Q: What surface does this antibody Fv cover on its target, the large ribosomal subunit protein uL24 of Thermococcus kodakarensis?

The target sequence is: MKLDMKQPRKQRKFLYNAPLHLRGKIMSAPLSKELREKYGVRNLPIRVGDKVKVMRGDFKGVEGKVVEVDLRRYRIHVEGVTHKKTDGTEVFYPLHPSNVMIVELNLEDEKREKIIERRAA

The starting Fv is: VH: QVQLVQSGAEVKKPGASVKVSCKAFGYTFRRTFVHWVRQAPGQGLEWVGWINPLRGNTRYAQKFQGRVTMTRDTSISTAYMELSRLRSDDTAVYYCAREALFSSGLTDSWGQGTMVTVSS VL: DIQMTQSPSSVSASVGDRVTIACQASQYISNYLNWYQQRPGKAPQLLIYKASNLASGVPSRFSGSGSGTDFTLTINSLQPEDFATYYCQQLQDLPSTFGGGTKLEIK

Folding the sequences together gives this model.
Amino acid sequence: MKLDMKQPRKQRKFLYNAPLHLRGKIMSAPLSKELREKYGVRNLPIRVGDKVKVMRGDFKGVEGKVVEVDLRRYRIHVEGVTHKKTDGTEVFYPLHPSNVMIVELNLEDEKREKIIERRAA
Amino acid sequence: QVQLVQSGAEVKKPGASVKVSCKAFGYTFRRTFVHWVRQAPGQGLEWVGWINPLRGNTRYAQKFQGRVTMTRDTSISTAYMELSRLRSDDTAVYYCAREALFSSGLTDSWGQGTMVTVSS
Amino acid sequence: DIQMTQSPSSVSASVGDRVTIACQASQYISNYLNWYQQRPGKAPQLLIYKASNLASGVPSRFSGSGSGTDFTLTINSLQPEDFATYYCQQLQDLPSTFGGGTKLEIK
Repeated sequence: MKLDMKQPRKQRKFLYNAPLHLRGKIMSAPLSKELREKYGVRNLPIRVGDKVKVMRGDFKGVEGKVVEVDLRRYRIHVEGVTHKKTDGTEVFYPLHPSNVMIVELNLEDEKREKIIERRAA
Repeated sequence: QVQLVQSGAEVKKPGASVKVSCKAFGYTFRRTFVHWVRQAPGQGLEWVGWINPLRGNTRYAQKFQGRVTMTRDTSISTAYMELSRLRSDDTAVYYCAREALFSSGLTDSWGQGTMVTVSS
Repeated sequence: DIQMTQSPSSVSASVGDRVTIACQASQYISNYLNWYQQRPGKAPQLLIYKASNLASGVPSRFSGSGSGTDFTLTINSLQPEDFATYYCQQLQDLPSTFGGGTKLEIK
């Protein structure tokens, strides 16, 4: 599902009100060229355990595994994408899925494989 | 138990074609990629390409592009590799190998190999 | 294409020895490197994946290390069944390429 609305106020209302199953679809990222060739799909909802590459921002080029998908804030946490607070503790720097690319898929869940199968047809 | 069983040895003349089969047992054939790798006598391993059994799409090493065709029949869990316009330097053992479900490109189970001999 | 250079091409060692085999990539491959064992007349068997992860059923005397371009396979306490040829394989780019092999012979 794409959030391609050109009216920002309507987009914010849609995101605030979206049910959880739809939020999962909104939390999609593009696949690498290799993965697109192998599986025949261009993007997928991000799952914990996927490996992603950060494509924009201060962490551009960093690769890491997704450790959390936060459907309430529309953010993900990625291994190695952290910053230090003033008291020295390290916390995840939350990323928006639009800023990452999936480079390895977690296919332990057969349901995800079936979704890929259906979309690639 | 995962097992890949390949067709028997072949003797061919230069210019001919050969088609090697690879039948899969013990796993869901359509779920994982099948790779083909060859080994000339006394030589190392050389990757030929892969096929996705679900979609039927392929990728070949450029050296073989235009001479190799990989296909499959999911109803009998079998992958095929056909190599045309054979030359004497195509003499090799040809292996099929399945890609592990969790790691792209990781071949964790191999067929027994098929010897293809090309001689005048 | 990424060239993989293995060294040495052969090594003779005794049971109980520690053996180290090197593999060097012509360009950066991160940790996308496998090691295989091939016994005479048999298909290759996976030993190590992603440079350092032991494949299922492989004895703990095998270990892999390295990242980037320089990788090693180490066999601690060599056993008679380890007499074989060992290959590295890069998986960073297609075509996937193998090293030339290292033949391990028992003295």

A: It mainly covers two helical stretches, one bearing E37, K38 and Y39, the other E113 and E117, plus the loop around L107. Binder residues carry HC or LC, for heavy or light chain, and unprefixed residues are the target's. Numbering is sequential along each chain. All structures and outcomes here are computed predictions, untested by experiment.

Q: What does HC R30T, in CDR-H1, do?

A: It comes out behind the starting design in the prediction. HC R30 forms a salt bridge with target E117, and with threonine the binder has no reliable placement. A short, neutral side chain probably cannot replace that charge pairing.

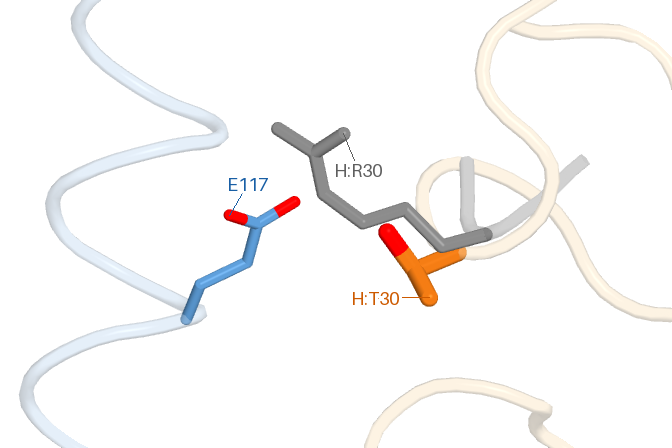
HC R30T is shown with target E117, with the old side chain gray, the new one orange and the target blue. Dashes in these pictures mark polar contacts in a single prediction; the text counts only contacts that most of the models share.

Q: And HC S104Q, in CDR-H3?

A: The modelled interface deteriorates. The serine hydrogen-bonds to target K38, while the glutamine variant's pose is too uncertain to read. A longer polar side chain may fit poorly here, though the contacts do not establish why.

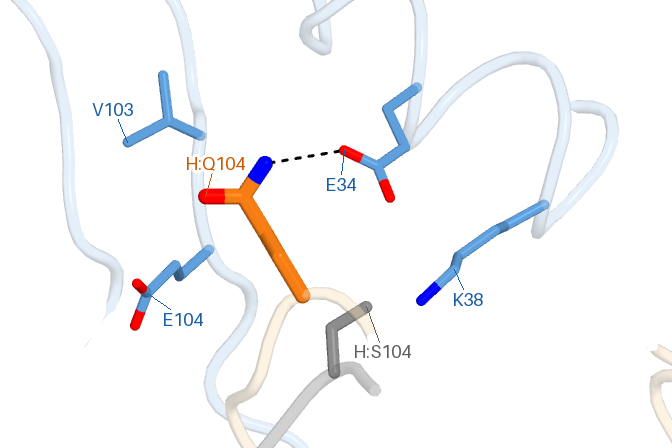
HC S104Q appears with target E34, K38, V103 and E104.

Q: How about its neighbour, HC G105E?

A: This also falls behind in the prediction. The glycine only grazes target K38, and no dependable pose emerges with glutamate. The loop may need glycine's small size or flexibility more than it needs another acid near that lysine.

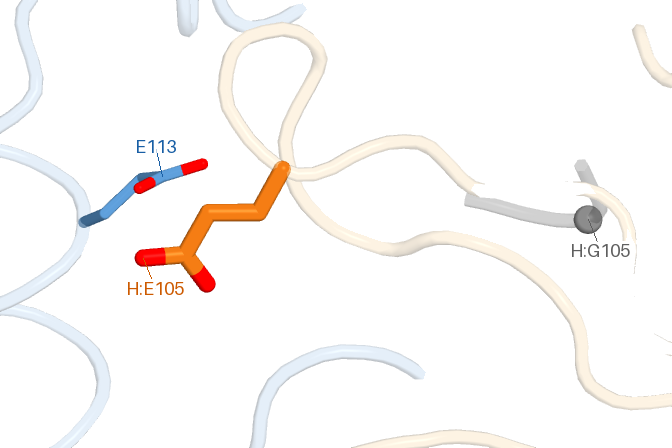
HC G105E is shown with target E113, the old binder laid onto the new pose.

Q: What happens with HC R55D, in CDR-H2?

A: The modelled interface deteriorates. The arginine rests against target Y39 and A120, whereas aspartate leaves the docking unresolved. Plausibly it is too short for that packing, and its charge may suit the acidic surroundings poorly.

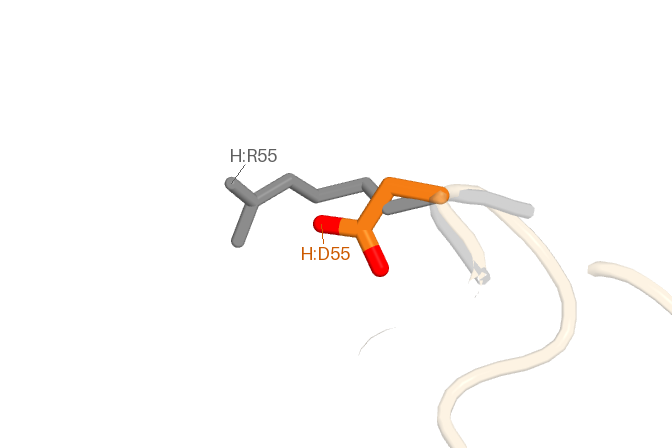
HC R55D is shown with the old binder overlaid on the new pose.

Q: What about HC R30T + HC R55D + HC N57E + HC A100D?

A: The combination comes out behind in the prediction, without a trustworthy pose. It removes both arginines just discussed and replaces HC N57, which hydrogen-bonds to the backbone of target E37. HC A100 has no steady contact beforehand. Added negative charge may repel the target's glutamates, but each substitution's share is unknown.

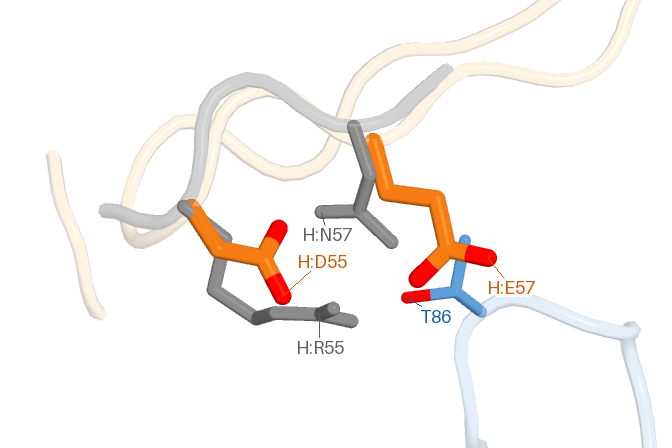
HC R55D + HC N57E appears with target T86, the old binder overlaid on the new pose.

Q: And HC W50Q + HC N52Q + HC E99Y + HC S104D?

A: Again the modelled interface deteriorates. All the original residues engage target K38: HC W50 lies against it and E37, HC N52 hydrogen-bonds to its backbone, HC E99 pairs with its charge, and HC S104 hydrogen-bonds to it. The variant cannot be placed with confidence, perhaps because so much changes around that lysine.

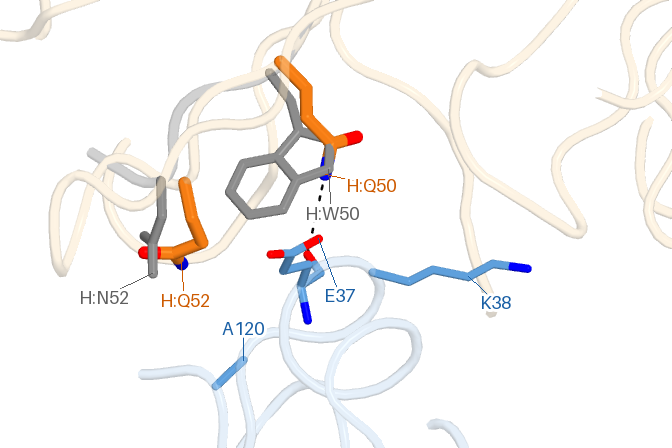
HC W50Q + HC N52Q appears with target E37, K38 and A120, the old binder overlaid on the new pose.

Q: How does HC R55T + HC F102K + LC D93S fare?

A: It trails in the prediction, so the starting design remains the incumbent, the best so far. Besides HC R55, it replaces HC F102, which packs against target L107 and E108. LC D93, in CDR-L3, has no lasting contact. Lost packing is a possible cause, but the new pose is uncertain.

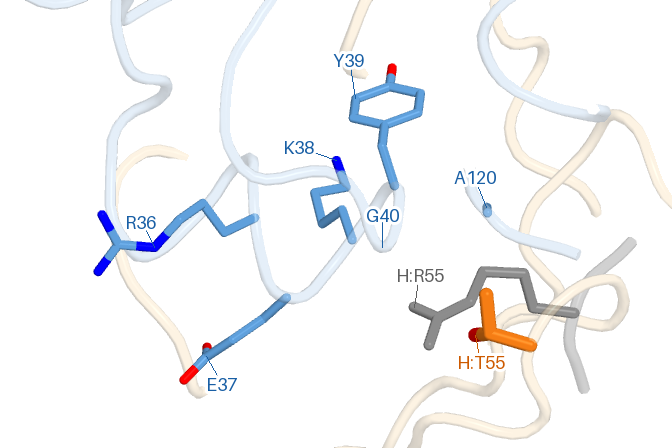
HC R55T is shown with target R36, E37, K38, Y39, G40 and A120.

Q: What does HC S104L do?

A: It comes out about level in the prediction, and the incumbent stays. Leucine trades the hydrogen bond to target K38 for packing against E104. Elsewhere, target E110 gains a hydrogen bond from HC T28 and a salt bridge from HC R30, which also nears the like-charged K114. The serine's bond thus seems replaceable, with a hydrophobic side chain tolerated better than glutamine.

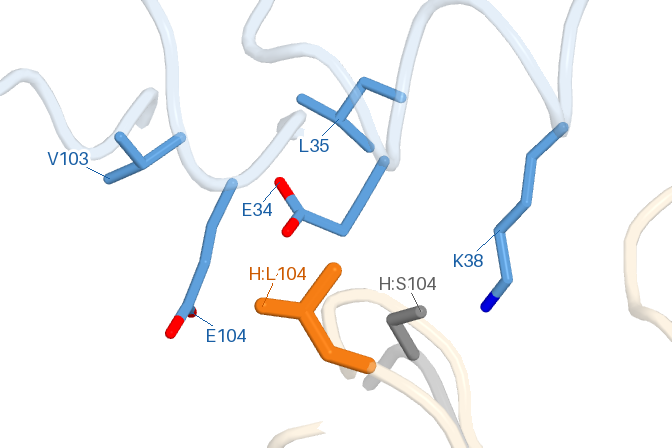
HC S104L appears with target E34, L35, K38, V103 and E104.

Q: What about HC F33L + HC L101W + HC S104M?

A: The modelled interface improves greatly, and this becomes the incumbent. Where HC L101 merely brushes target L107, the tryptophan lies against Y39, E113, I116 and E117. HC L33 keeps the phenylalanine's contacts with K38 and Y39, and HC M104 exchanges the K38 hydrogen bond for packing on E104. HC R31 shifts its packing from E113 to E117 and gains a salt bridge there. The broad indole ring, spanning both helices, is an appealing explanation, but this round does not isolate it.

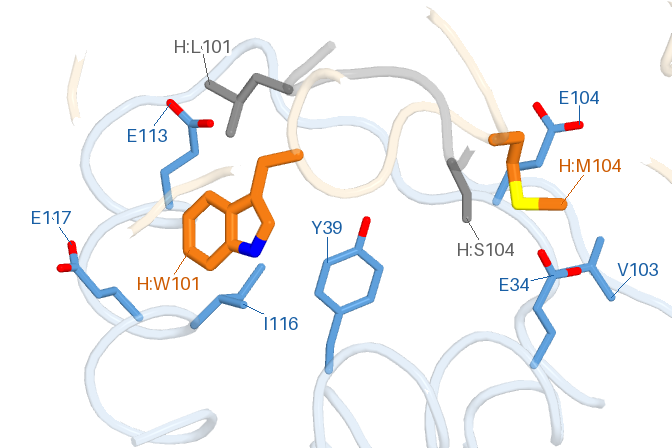
HC L101W + HC S104M appears with target Y39, E104, E113, I116 and E117, the old binder overlaid on the new pose.

Q: From that design, what does HC N52I + HC R59N + HC F102I give?

A: It comes out behind in the prediction. HC I52 touches target K38, but its side chain cannot keep the hydrogen bond to that backbone. HC N59 loses the salt bridge to E37. In the incumbent, HC F102 nestles among L35, Y39, L105, L107 and I116, its backbone bonded to Y39, while isoleucine meets only E108. Any of these losses could contribute.

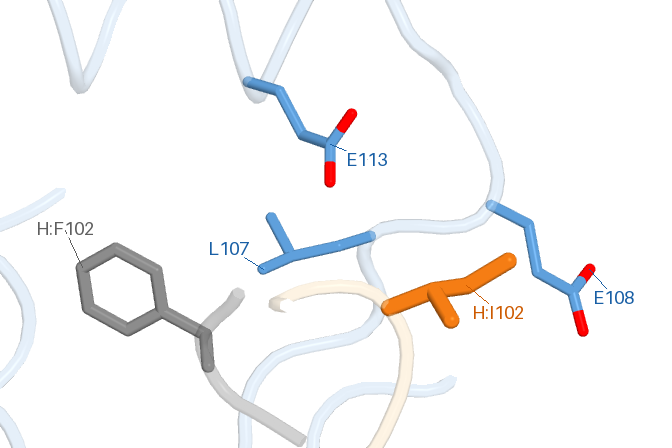
HC F102I appears with target L107, E108 and E113, the old binder overlaid on the new pose.

Q: And HC N57K + HC F102K + LC L91Y + LC D93S?

A: This comes out ahead in the prediction, and all four substitutions carry forward. The pose shifts. HC K57 leans on target E37 in place of hydrogen bonds to the E37 and K38 backbone, and HC K102 only skims Y39 and L107. LC Y91 loses a faint touch with E34, and neither new LC residue has a steady contact. Meanwhile, HC N52 gains a bond to the E37 backbone and HC E99 packs against K38, although HC R59 nears the like-charged K33. With so much packing lost, the contacts do not readily explain the gain.

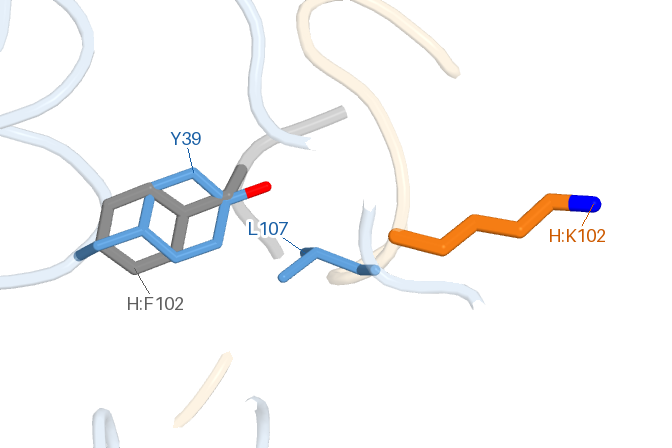
HC F102K appears with target Y39 and L107, the old binder overlaid on the new pose.

Q: What follows from HC W50K + HC R59Y + HC W101E?

A: The modelled interface deteriorates sharply, leaving no reliable pose. In the incumbent, HC W50 packs against target E37, HC R59 forms a salt bridge with it, and HC W101 covers Y39, E113 and I116. Swapping that last ring for an acid beside E113 looks costly, though all three substitutions may matter.

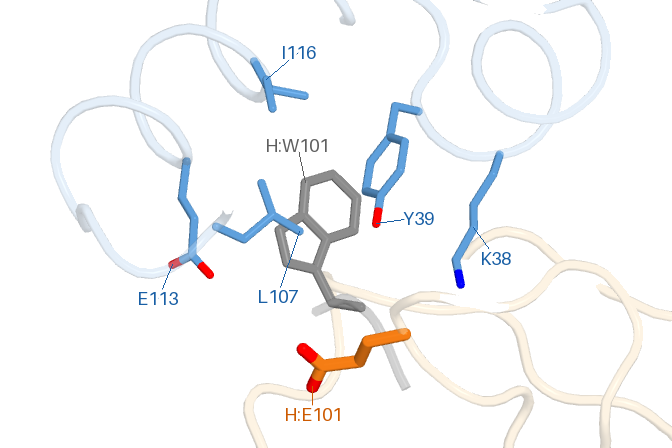
HC W101E is shown with target K38, Y39, L107, E113 and I116.

Q: How does HC R30Y compare?

A: The prediction is essentially unchanged, and arginine is kept. Neither residue holds a steady target contact here, while HC K102 picks up packing against E113. Unlike in the first round, there is no salt bridge to lose, which may explain the tolerance.

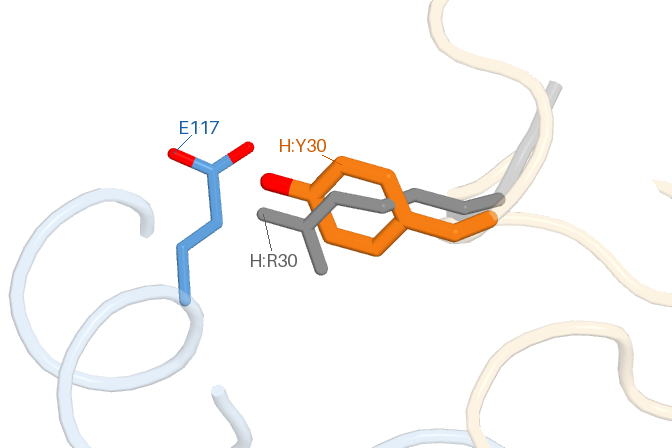
HC R30Y is shown with target E117.

Q: What about HC R31Y + HC W50H + HC R59N + HC K102L?

A: It lands far behind in the prediction, with its placement uncertain. The round removes the arginines pairing with target E113 and E117 (HC R31) and with E37 (HC R59). It also shrinks the ring against E37 and replaces the lightly engaged HC K102. Losing charge pairing on both helices is a plausible cause.

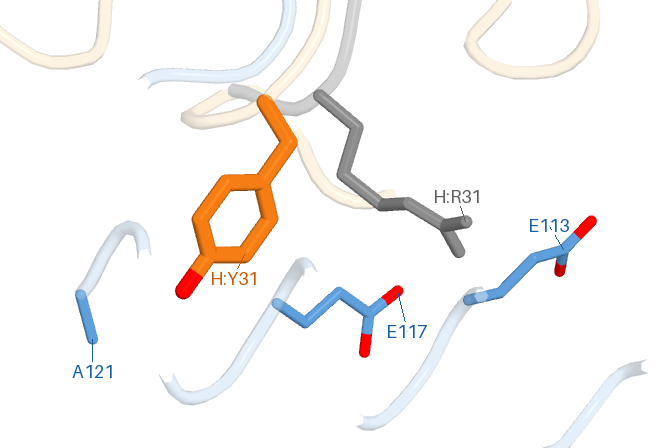
HC R31Y appears with target E113, E117 and A121.

Q: And HC L54F, in CDR-H2?

A: The modelled interface holds about level, so leucine stays. Leucine barely reaches target G40 and A120, whereas phenylalanine settles against A120. That gain may be offset elsewhere: HC L33 loses its packing on K38, and HC N52 and HC R55 lose hydrogen bonds to the K38 and A120 backbones, respectively.

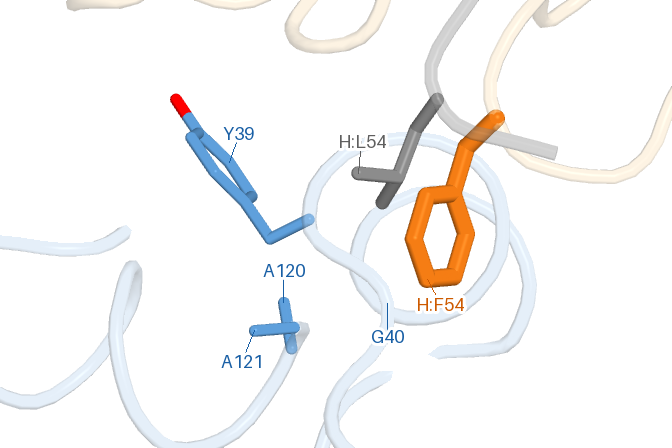
HC L54F is shown with target Y39, G40, A120 and A121.

Q: What does HC N52R do in the same loop?

A: The modelled interface improves, giving a new incumbent. Arginine keeps the hydrogen bonds to the backbone of target E37 and K38 and also bonds to that of A121. Its length and guanidinium group probably let it link both parts of the site. HC R55 gains packing on A121 and HC W101 a hydrogen bond to E113, while HC K57 loses its contact with E37.

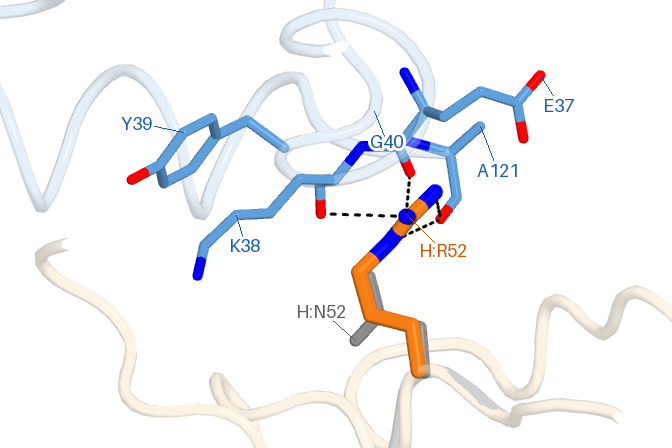
HC N52R appears with target E37, K38, Y39, G40 and A121, the old binder overlaid on the new pose.

Q: What about HC E99G, in CDR-H3?

A: It comes out far behind in the prediction. The glutamate lies against target K38 and forms a salt bridge with it, and with glycine no convincing pose remains. This suggests the charge pair is an anchor, although glycine may also loosen the loop.

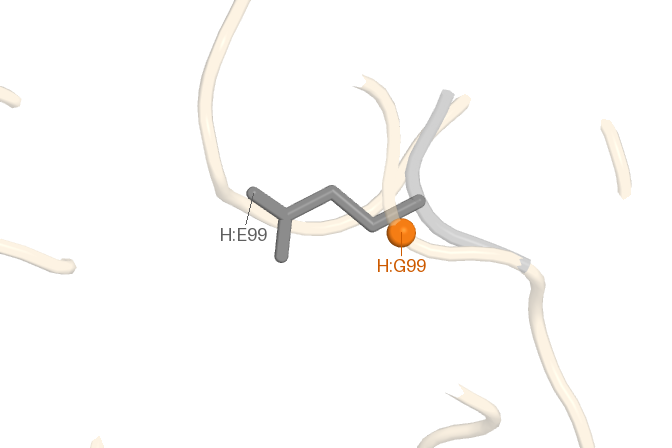
HC E99G is shown with the old binder overlaid on the new pose.

Q: Which design is best overall?

A: The incumbent from the HC N52R round, which is far ahead of the start in the prediction and has a confidently modelled interface. It carries HC F33L + HC N52R + HC N57K + HC L101W + HC F102K + HC S104M + LC L91Y + LC D93S.

Its sequence is: VH: QVQLVQSGAEVKKPGASVKVSCKAFGYTFRRTLVHWVRQAPGQGLEWVGWIRPLRGKTRYAQKFQGRVTMTRDTSISTAYMELSRLRSDDTAVYYCAREAWKSMGLTDSWGQGTMVTVSS VL: DIQMTQSPSSVSASVGDRVTIACQASQYISNYLNWYQQRPGKAPQLLIYKASNLASGVPSRFSGSGSGTDFTLTINSLQPEDFATYYCQQYQSLPSTFGGGTKLEIK

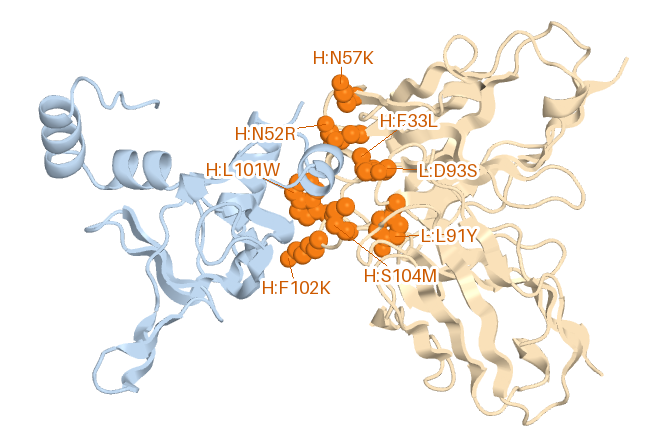
The final complex shows the target in pale blue, the binder in pale orange and side chains differing from the start as orange spheres.

Q: So what does this target want from a binder?

A: The predictions favor an acid at HC 99 for target K38 and a long hydrogen-bond donor at HC 52 for the E37, K38 and A121 backbone. Single substitutions support both. Evidence from combined substitutions favors a large aromatic at HC 101 against Y39, E113 and I116, and arginines at HC 31 and HC 59 facing E113, E117 and E37. A hydrophobic side chain fits at HC 104, where methionine ends up against E34, L35 and K38. Around the edge, HC R30 again pairs with E117, HC R55 bonds to the E117 and A120 backbone, and LC Y32 and LC Q92 meet E34.

The predictions disfavor removing the acidic partner of K38, replacing arginines that hold salt bridges, and putting glutamine at HC 104. They also argue against extra acids in CDR-H2 and CDR-H3, most directly at HC 55 and HC 105.